Biochemist: A histidine, the only one in the chain, stands on a helix at this site. The target is a death-on-curing family toxin from a type II toxin-antitoxin system of Weissella cibaria, and the binder is a nanobody, numbered straight along its chain.

Target: MSQVKYLTAAEVLHLNETAIATLGGGNAGVQSPRAFDVVITQPQQIVFGQEMYPTIWLKAAYMMQQIVKTPVFVDGSKRTAMLVVQTFLTANGYDPRQIFLKMYRRLRLK

Starting nanobody: QVQLQESGGGLVQAGGSLRLSCAASGHTSSIYLMGWFRQAPGKEREFVGAIFRIISSTSYADSVKDRFTISRDNAKNTVYLEMNNLKPEDTAVYYCAANTSLLGLFSSEDGYNYWGQGTQVTVSS

This is the structural model for those sequences.
């Protein structure tokens, strides 16, 4: 049985740094340490023996929503969210291209 | 702005092992992931495996799973392909590739925007 590969705090922060580097401006870093911790820990939460987010897609959707809707990072939230989701899905053997496009279009309305 | 140089190719007997290296230079901080591809004579170039620069994750083609291992040394901006239990069908030119665009799939050629020149691996029976 395959175990989900979750991203660590250091890995997610480095994806924010990467997003800022490609923007050509802005400041990398965590704005809300509490919100950041939630992004890292909530997708893997198990309560009473049940996963709170039982599919890879629900885990990815949660992380995207949290990063975009909450001031987790100083700058680069949308690009960071997309990198996090793409990296997470890819690392777990999923093809992110179709779902990546769907997630991007849903976030554009913001 | 990124240059990739493969090394370590050569002739090896079936069942043997070989280690390829890919040194990256230039704007290496922009690299999201590094991939290995190979092209046998008369065939399409195919995905071998990939490693992310910033997370502890690798992915492999089914044909090489459990025989090939990718690792990295970020201080040297180098990735390695350790090939074990080599078979004649592993004979190919092996290419290193880098993704700096933040878009694309790690297992597809179009997910990579920089490529090395390739190194020949020949497995004799």
């Amino acid at each position: 049985m395959s175990q989900v590969k979750y991203l660590t705090a250091a890995e997610v922060l480095h994806l924010n740094e990467t997003a800022i580097a490609t923007l050509g401006g802005g400041n990398a870093g965590v704005q809300s340490p509490r919100a950041f911790d939630v992004v890292i820990t909530q997708p893997q939460q198990i309560v009473f023996g049940q996963e709170m987010y039982p599919t890879i897609w629900l885990k990815a959707a949660y992380m995207m929503q949290q990063i975009v809707k909450t001031p987790v990072f100083v700058d680069g939230s949308k690009r960071t969210a997309m990198l996090v989701v793409q990296t997470f899905l890819t690392a777990n053997g999923y093809d992110p291209r179709q779902i990546f496009l769907k997630m991007y279009r849903r976030l554009r309305l913001k | 702005q990124v240059q990739l140089q493969e090394s370590g190719g050569g002739l090896v007997q079936a069942g043997g092992s070989l280690r390829l290296s890919c040194a990256a230079s230039g704007h290496t901080s922009s690299i999201y992931l590094m991939g290995w591809f190979r092209q046998a004579p008369g065939k399409e170039r195919e995905f071998v495996g990939a490693i992310f620069r910033i997370i502890s994750s690798t992915s492999y083609a089914d044909s090489v799973k459990d025989r090939f291992t990718i690792s990295r040394d970020n201080a040297k901006n180098t990735v390695y392909l350790e090939m074990n239990n080599l078979k004649p069908e592993d004979t190919a030119v092996y290419y290193c590739a880098a993704n700096t665009s933040l878009l694309g799939l790690f297992s597809s050629e179009d997910g990579y925007n920089y490529w090395g020149q390739g190194t020949q691996v020949t497995v004799s029976s």

How do they meet?

Structural biologist: Every structure and binding outcome here is a model's prediction, not an experimental finding. In CDR1, Y32 lies against target L15 and L83 and hydrogen-bonds to T87. In CDR2, F52 covers target T87, T90 and A91, I54 meets H14 and L15, and I55 meets L7, E11 and T87. CDR3 sets L102 on target L83, L105 on D95 and R97, and F106 on T90.

Biochemist: What does the mutation I55->V do?

Structural biologist: It ranks worse than the starting design. Isoleucine packs against target L7, E11 and T87, whereas the valine variant has no reliable pose. Even one carbon less may leave that spot underfilled.

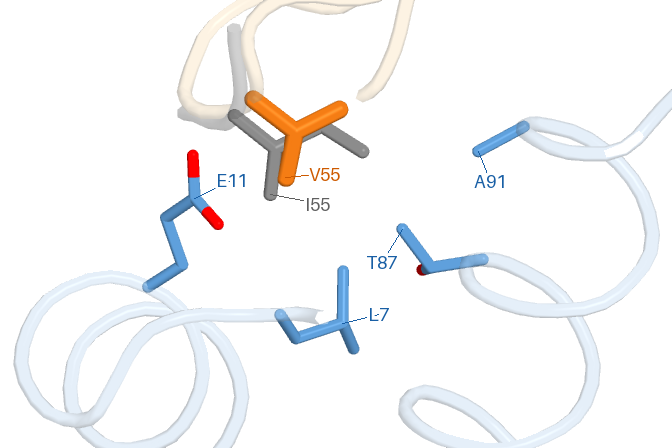
I55->V near target L7, E11, T87 and A91, with the old side chain gray, the new one orange and target residues blue. Only one of the repeated predictions is pictured each time, with dashes for its possible hydrogen bonds; the text counts only contacts that most of the models share.

Biochemist: And R53->H, in CDR2?

Structural biologist: Worse than the start. The arginine only grazes target T18, yet with histidine the binder cannot be placed confidently. So faint a contact doesn't explain the result.

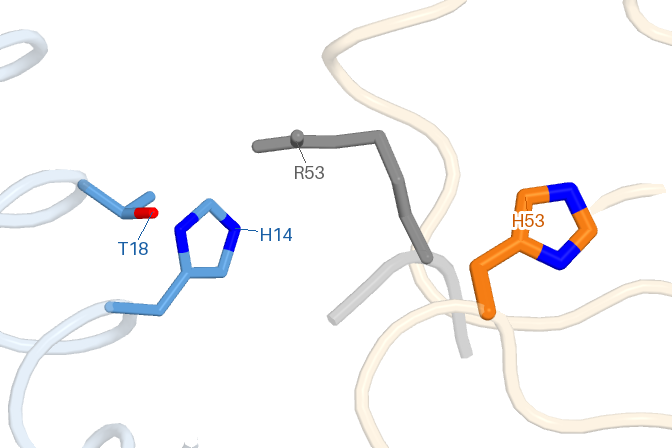
R53->H beside target H14 and T18.

Biochemist: How about F52->L?

Structural biologist: That variant ranks worse. Phenylalanine spreads over target T87, T90 and A91, and with leucine the pose is uncertain. These small side chains plausibly form a shallow surface that suits a broad ring.

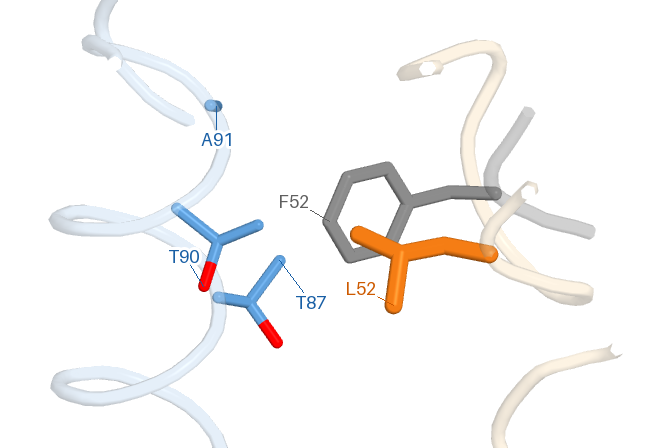
F52->L over target T87, T90 and A91.

Biochemist: What about D110->Y, in CDR3?

Structural biologist: It ranks worse, with no dependable pose. Aspartate just brushes target R97, but tyrosine removes a negative charge near that arginine, which may matter.

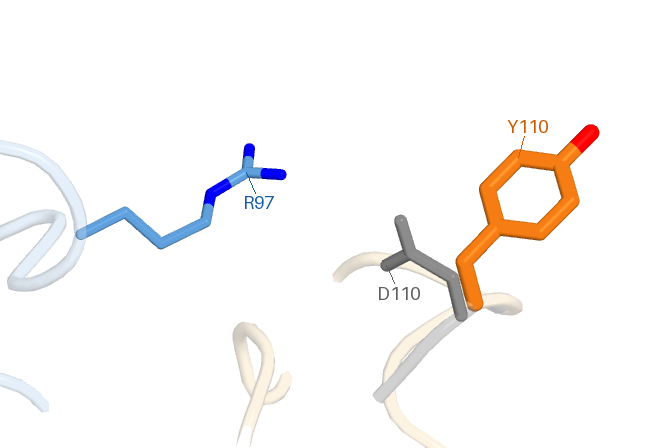
D110->Y near target R97, with the variant overlaid on the earlier design's pose.

Biochemist: And F52->T?

Structural biologist: This ranks worse too, and no convincing complex emerges. Threonine is smaller and more polar than leucine, and presumably neither replaces the ring's coverage of target T87, T90 and A91.

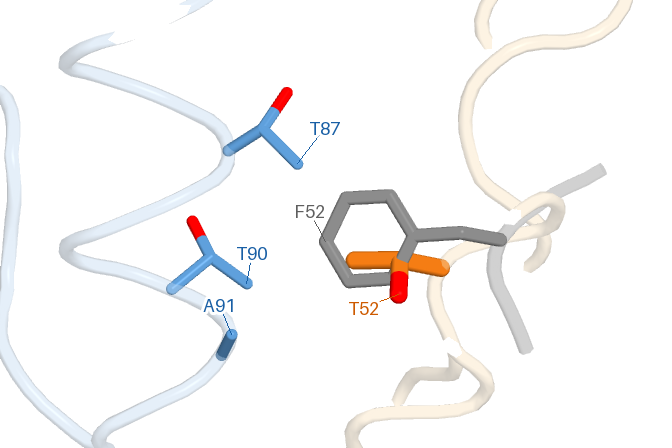
F52->T facing target T87, T90 and A91.

Biochemist: What comes of I55->W + D110->K?

Structural biologist: The pair ranks worse and has no trustworthy pose. Tryptophan may crowd isoleucine's place by target L7, E11 and T87, and lysine may repel target R97. Their effects can't be separated.

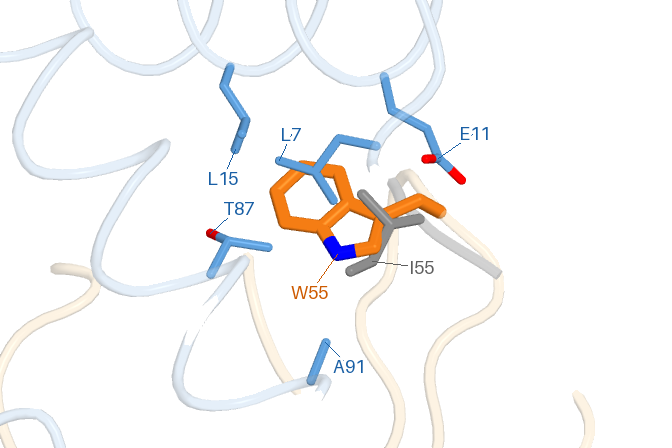
I55->W near target L7, E11, L15, T87 and A91, with the variant overlaid on the earlier design's pose.

Biochemist: How does Y32->F fare?

Structural biologist: It ranks far better and becomes the running best. The ring keeps target L83 but gives up L15 and the hydrogen bonds to T87. Elsewhere, backbone hydrogen bonds appear from binder I54 to target H14, T58 to K5, and S101 to Q86. Dropping the hydroxyl may let the loops settle more favorably, so a modelled hydrogen bond isn't always worth keeping.

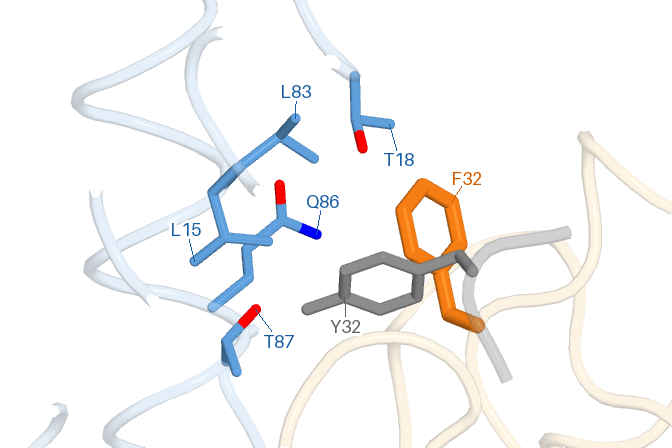
Y32->F among target L15, T18, L83, Q86 and T87.

Biochemist: With F32 in place, what does I55->S do?

Structural biologist: It ranks far worse than the running best. Isoleucine's packing on target L7, E11 and T87 gives way to an uncertain pose. Serine probably offers too little nonpolar surface.

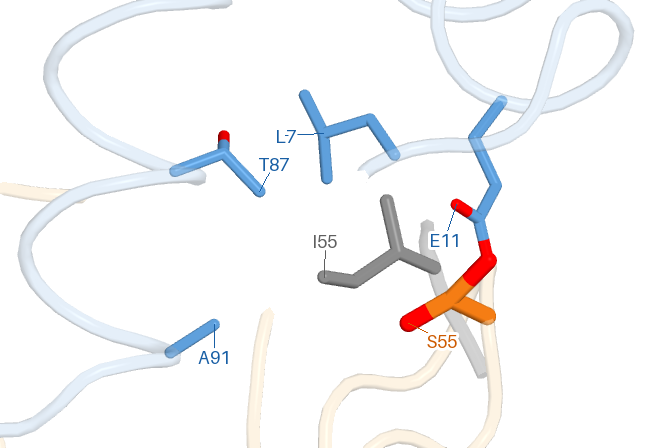
I55->S near target L7, E11, T87 and A91.

Biochemist: And its neighbor, S56->D?

Structural biologist: It ranks about the same, so S56 stays. Both residues make a backbone hydrogen bond to target E11, which may be why the side chain matters little. Binder I54 loses its bond to target H14, at no evident cost.

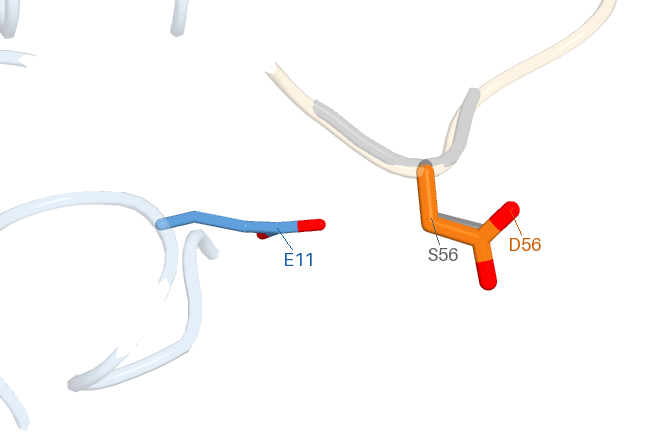
S56->D beside target E11.

Biochemist: What happens with G104->Y, in CDR3?

Structural biologist: The variant ranks far worse. Glycine makes a backbone hydrogen bond to target D95, while tyrosine leaves the binder without a credible placement. The close backbone approach may leave no room for a side chain.

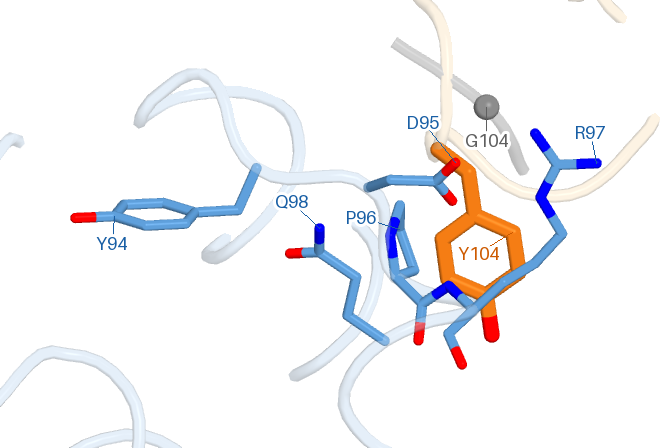
G104->Y by target Y94, D95, P96 and R97, with the variant overlaid on the earlier design's pose.

Biochemist: And I54->L?

Structural biologist: This ranks better and is the new running best. Leucine packs on target H14, L15 and T18 as isoleucine does, though the backbone bond to H14 goes, as does binder T58's to target K5. Branching farther from the backbone may fit this helix face better, but the contacts alone don't show why.

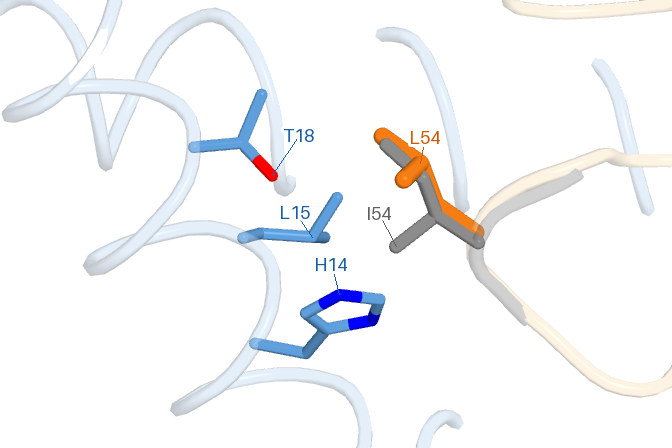
I54->L against target H14, L15 and T18.

Biochemist: Starting from F32 and L54, what about L105->V?

Structural biologist: The ranking is essentially unchanged, and L105 is kept. Leucine rests on target Y94 and D95, valine only on D95, and binder F52 slips off target T87. Those lost contacts seem dispensable here.

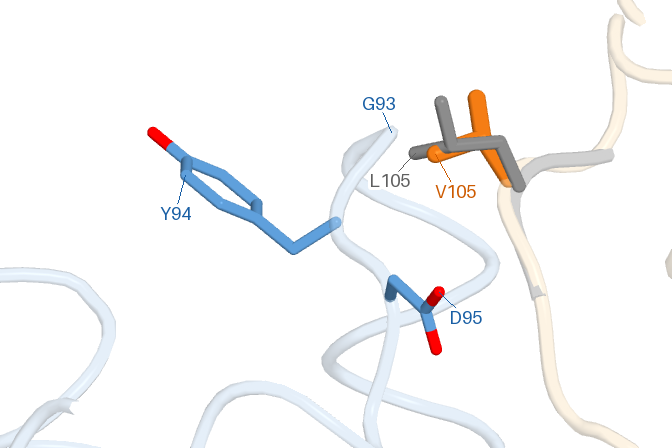
L105->V beside target G93, Y94 and D95.

Biochemist: What does L103->P do?

Structural biologist: It ranks far worse. Leucine lies against target R97, but the proline variant finds no clear pose. Proline restricts the backbone and lacks an amide hydrogen, so it could distort this stretch of CDR3 as well as lose the packing.

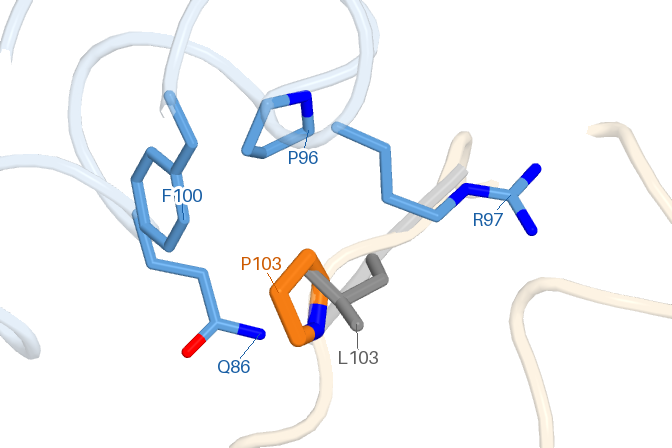
L103->P near target Q86, P96, R97 and F100.

Biochemist: And I55->Y?

Structural biologist: Far worse than the running best, again with an unreliable pose. Smaller and larger replacements both fare poorly, suggesting that the space by target L7, E11 and T87 closely matches isoleucine.

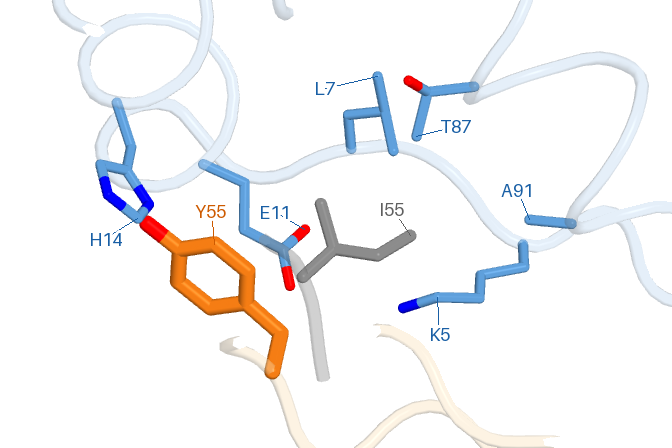
I55->Y near target K5, L7, E11 and T87, with the variant overlaid on the earlier design's pose.

Biochemist: How about L102->F?

Structural biologist: That ranks far worse. In the running best, leucine packs on target Q86, T87 and T90 and makes a backbone hydrogen bond to Q86. Phenylalanine sits on L83 instead, while binder F32 moves from L83 to T87 and T90, and binder S101 loses its bond to Q86. The larger ring appears to force a rearrangement.

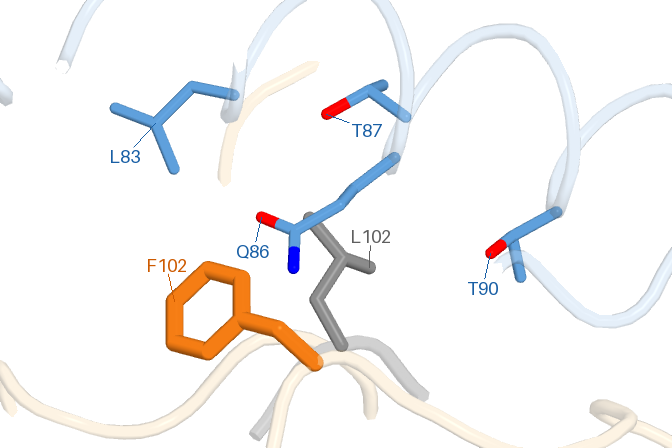
L102->F among target L83, Q86, T87 and T90.

Biochemist: What about G104->A?

Structural biologist: It also ranks far worse. The backbone bond to target D95 disappears, alanine merely skims P96, and binder L102 leaves target T90. Together with tyrosine, this suggests the position needs glycine's small size or backbone freedom.

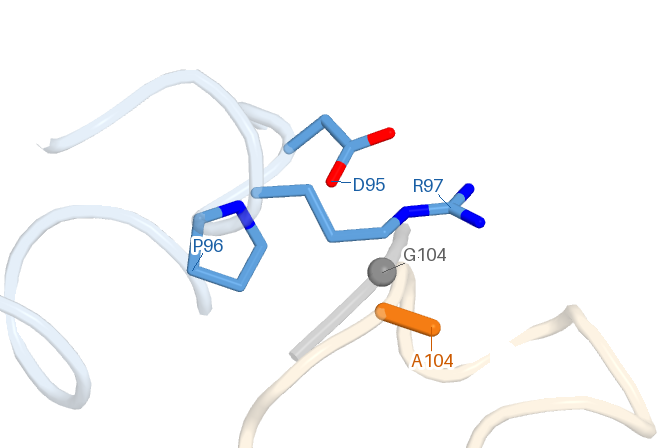
G104->A by target D95, P96 and R97.

Biochemist: And L105->I + D110->P?

Structural biologist: Together they rank far worse. Isoleucine retains leucine's contacts with target Y94 and D95. Proline loses the salt bridge that D110 makes to target R97 in the running best, and the backbone bonds from binder S101 to target Q86 and G104 to D95 go too. Proline is the likelier cause, but neither mutation is isolated.

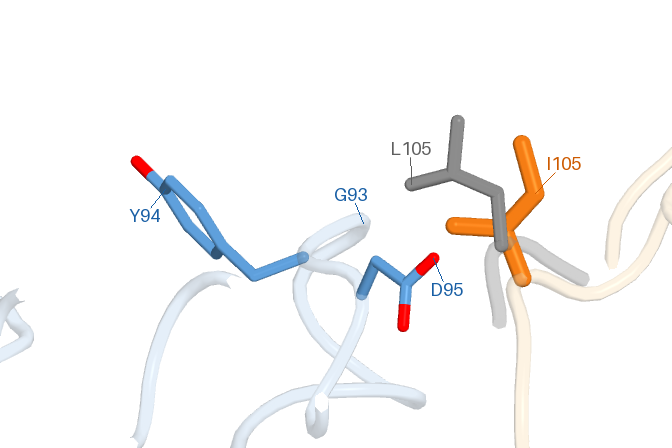
L105->I beside target G93, Y94 and D95.

Biochemist: What comes of L33->I + G111->A?

Structural biologist: This variant ranks better, and both mutations join the running best. Binder position 33 only grazes target T90 either way, position 111 has no persistent target contact, and binder F52 loses target T87. The contacts don't account for the gain. It might reflect loop shape, and neither mutation can be credited alone.

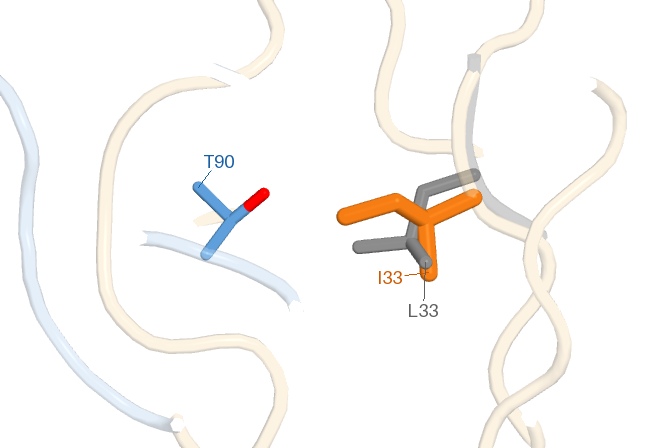
L33->I near target T90.

Biochemist: And F32->K + L54->A?

Structural biologist: The combination ranks far worse. Lysine loses phenylalanine's hold on target L83 and makes no lasting contact. Alanine only brushes target E11, H14 and L15, where leucine packs on H14, L15 and T18. Both give up nonpolar packing, so either could be responsible.

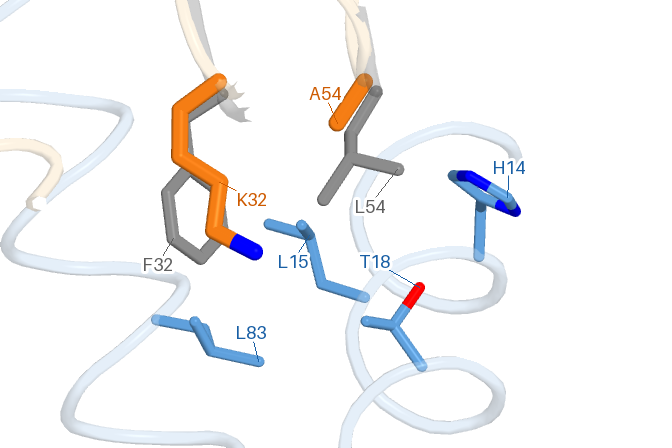
F32->K + L54->A near target H14, L15, T18 and L83.

Biochemist: Which design comes out best overall?

Structural biologist: The one carrying Y32->F + L33->I + I54->L + G111->A. It ranks far better than the start, with a confidently predicted interface.

Its sequence is: QVQLQESGGGLVQAGGSLRLSCAASGHTSSIFIMGWFRQAPGKEREFVGAIFRLISSTSYADSVKDRFTISRDNAKNTVYLEMNNLKPEDTAVYYCAANTSLLGLFSSEDAYNYWGQGTQVTVSS

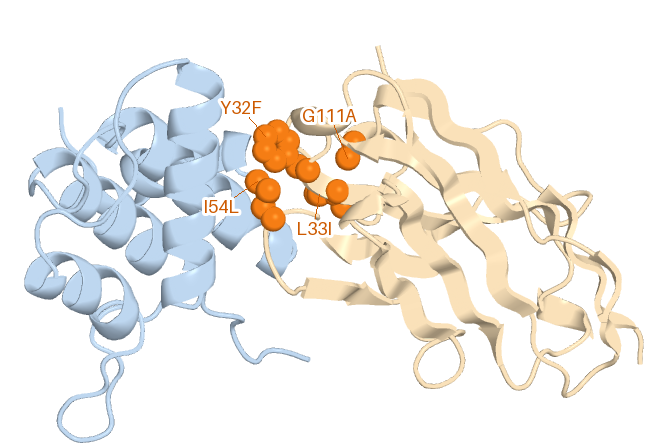
The whole final complex, with the target pale blue, the binder pale orange and side chains that differ from the start as orange spheres.

Biochemist: So what does this target want from a binder?

Structural biologist: The predictions favor well-fitted nonpolar side chains on its helices. That means binder F32, without a hydroxyl, on target L83; the F52 ring over T90 and A91; L54 along H14, L15 and T18; and I55 against L7, E11 and T87.

In CDR3, they favor L102 on target Q86, T87 and T90, L103 on P96 and R97, and glycine at 104, with backbone hydrogen bonds from S101 and L102 to target Q86 and from G104 to D95. F106 covers target T90 and G93, though no variant probes it. R53 and an acidic D110 seem worth keeping, and I33 and A111 are supported only as a pair. There is some latitude at binder 56 and 105.

The predictions argue against shrinking F52, resizing I55, putting an aromatic ring at 102, proline at 103 or any side chain at 104, and stripping the nonpolar packing from 32 and 54 together.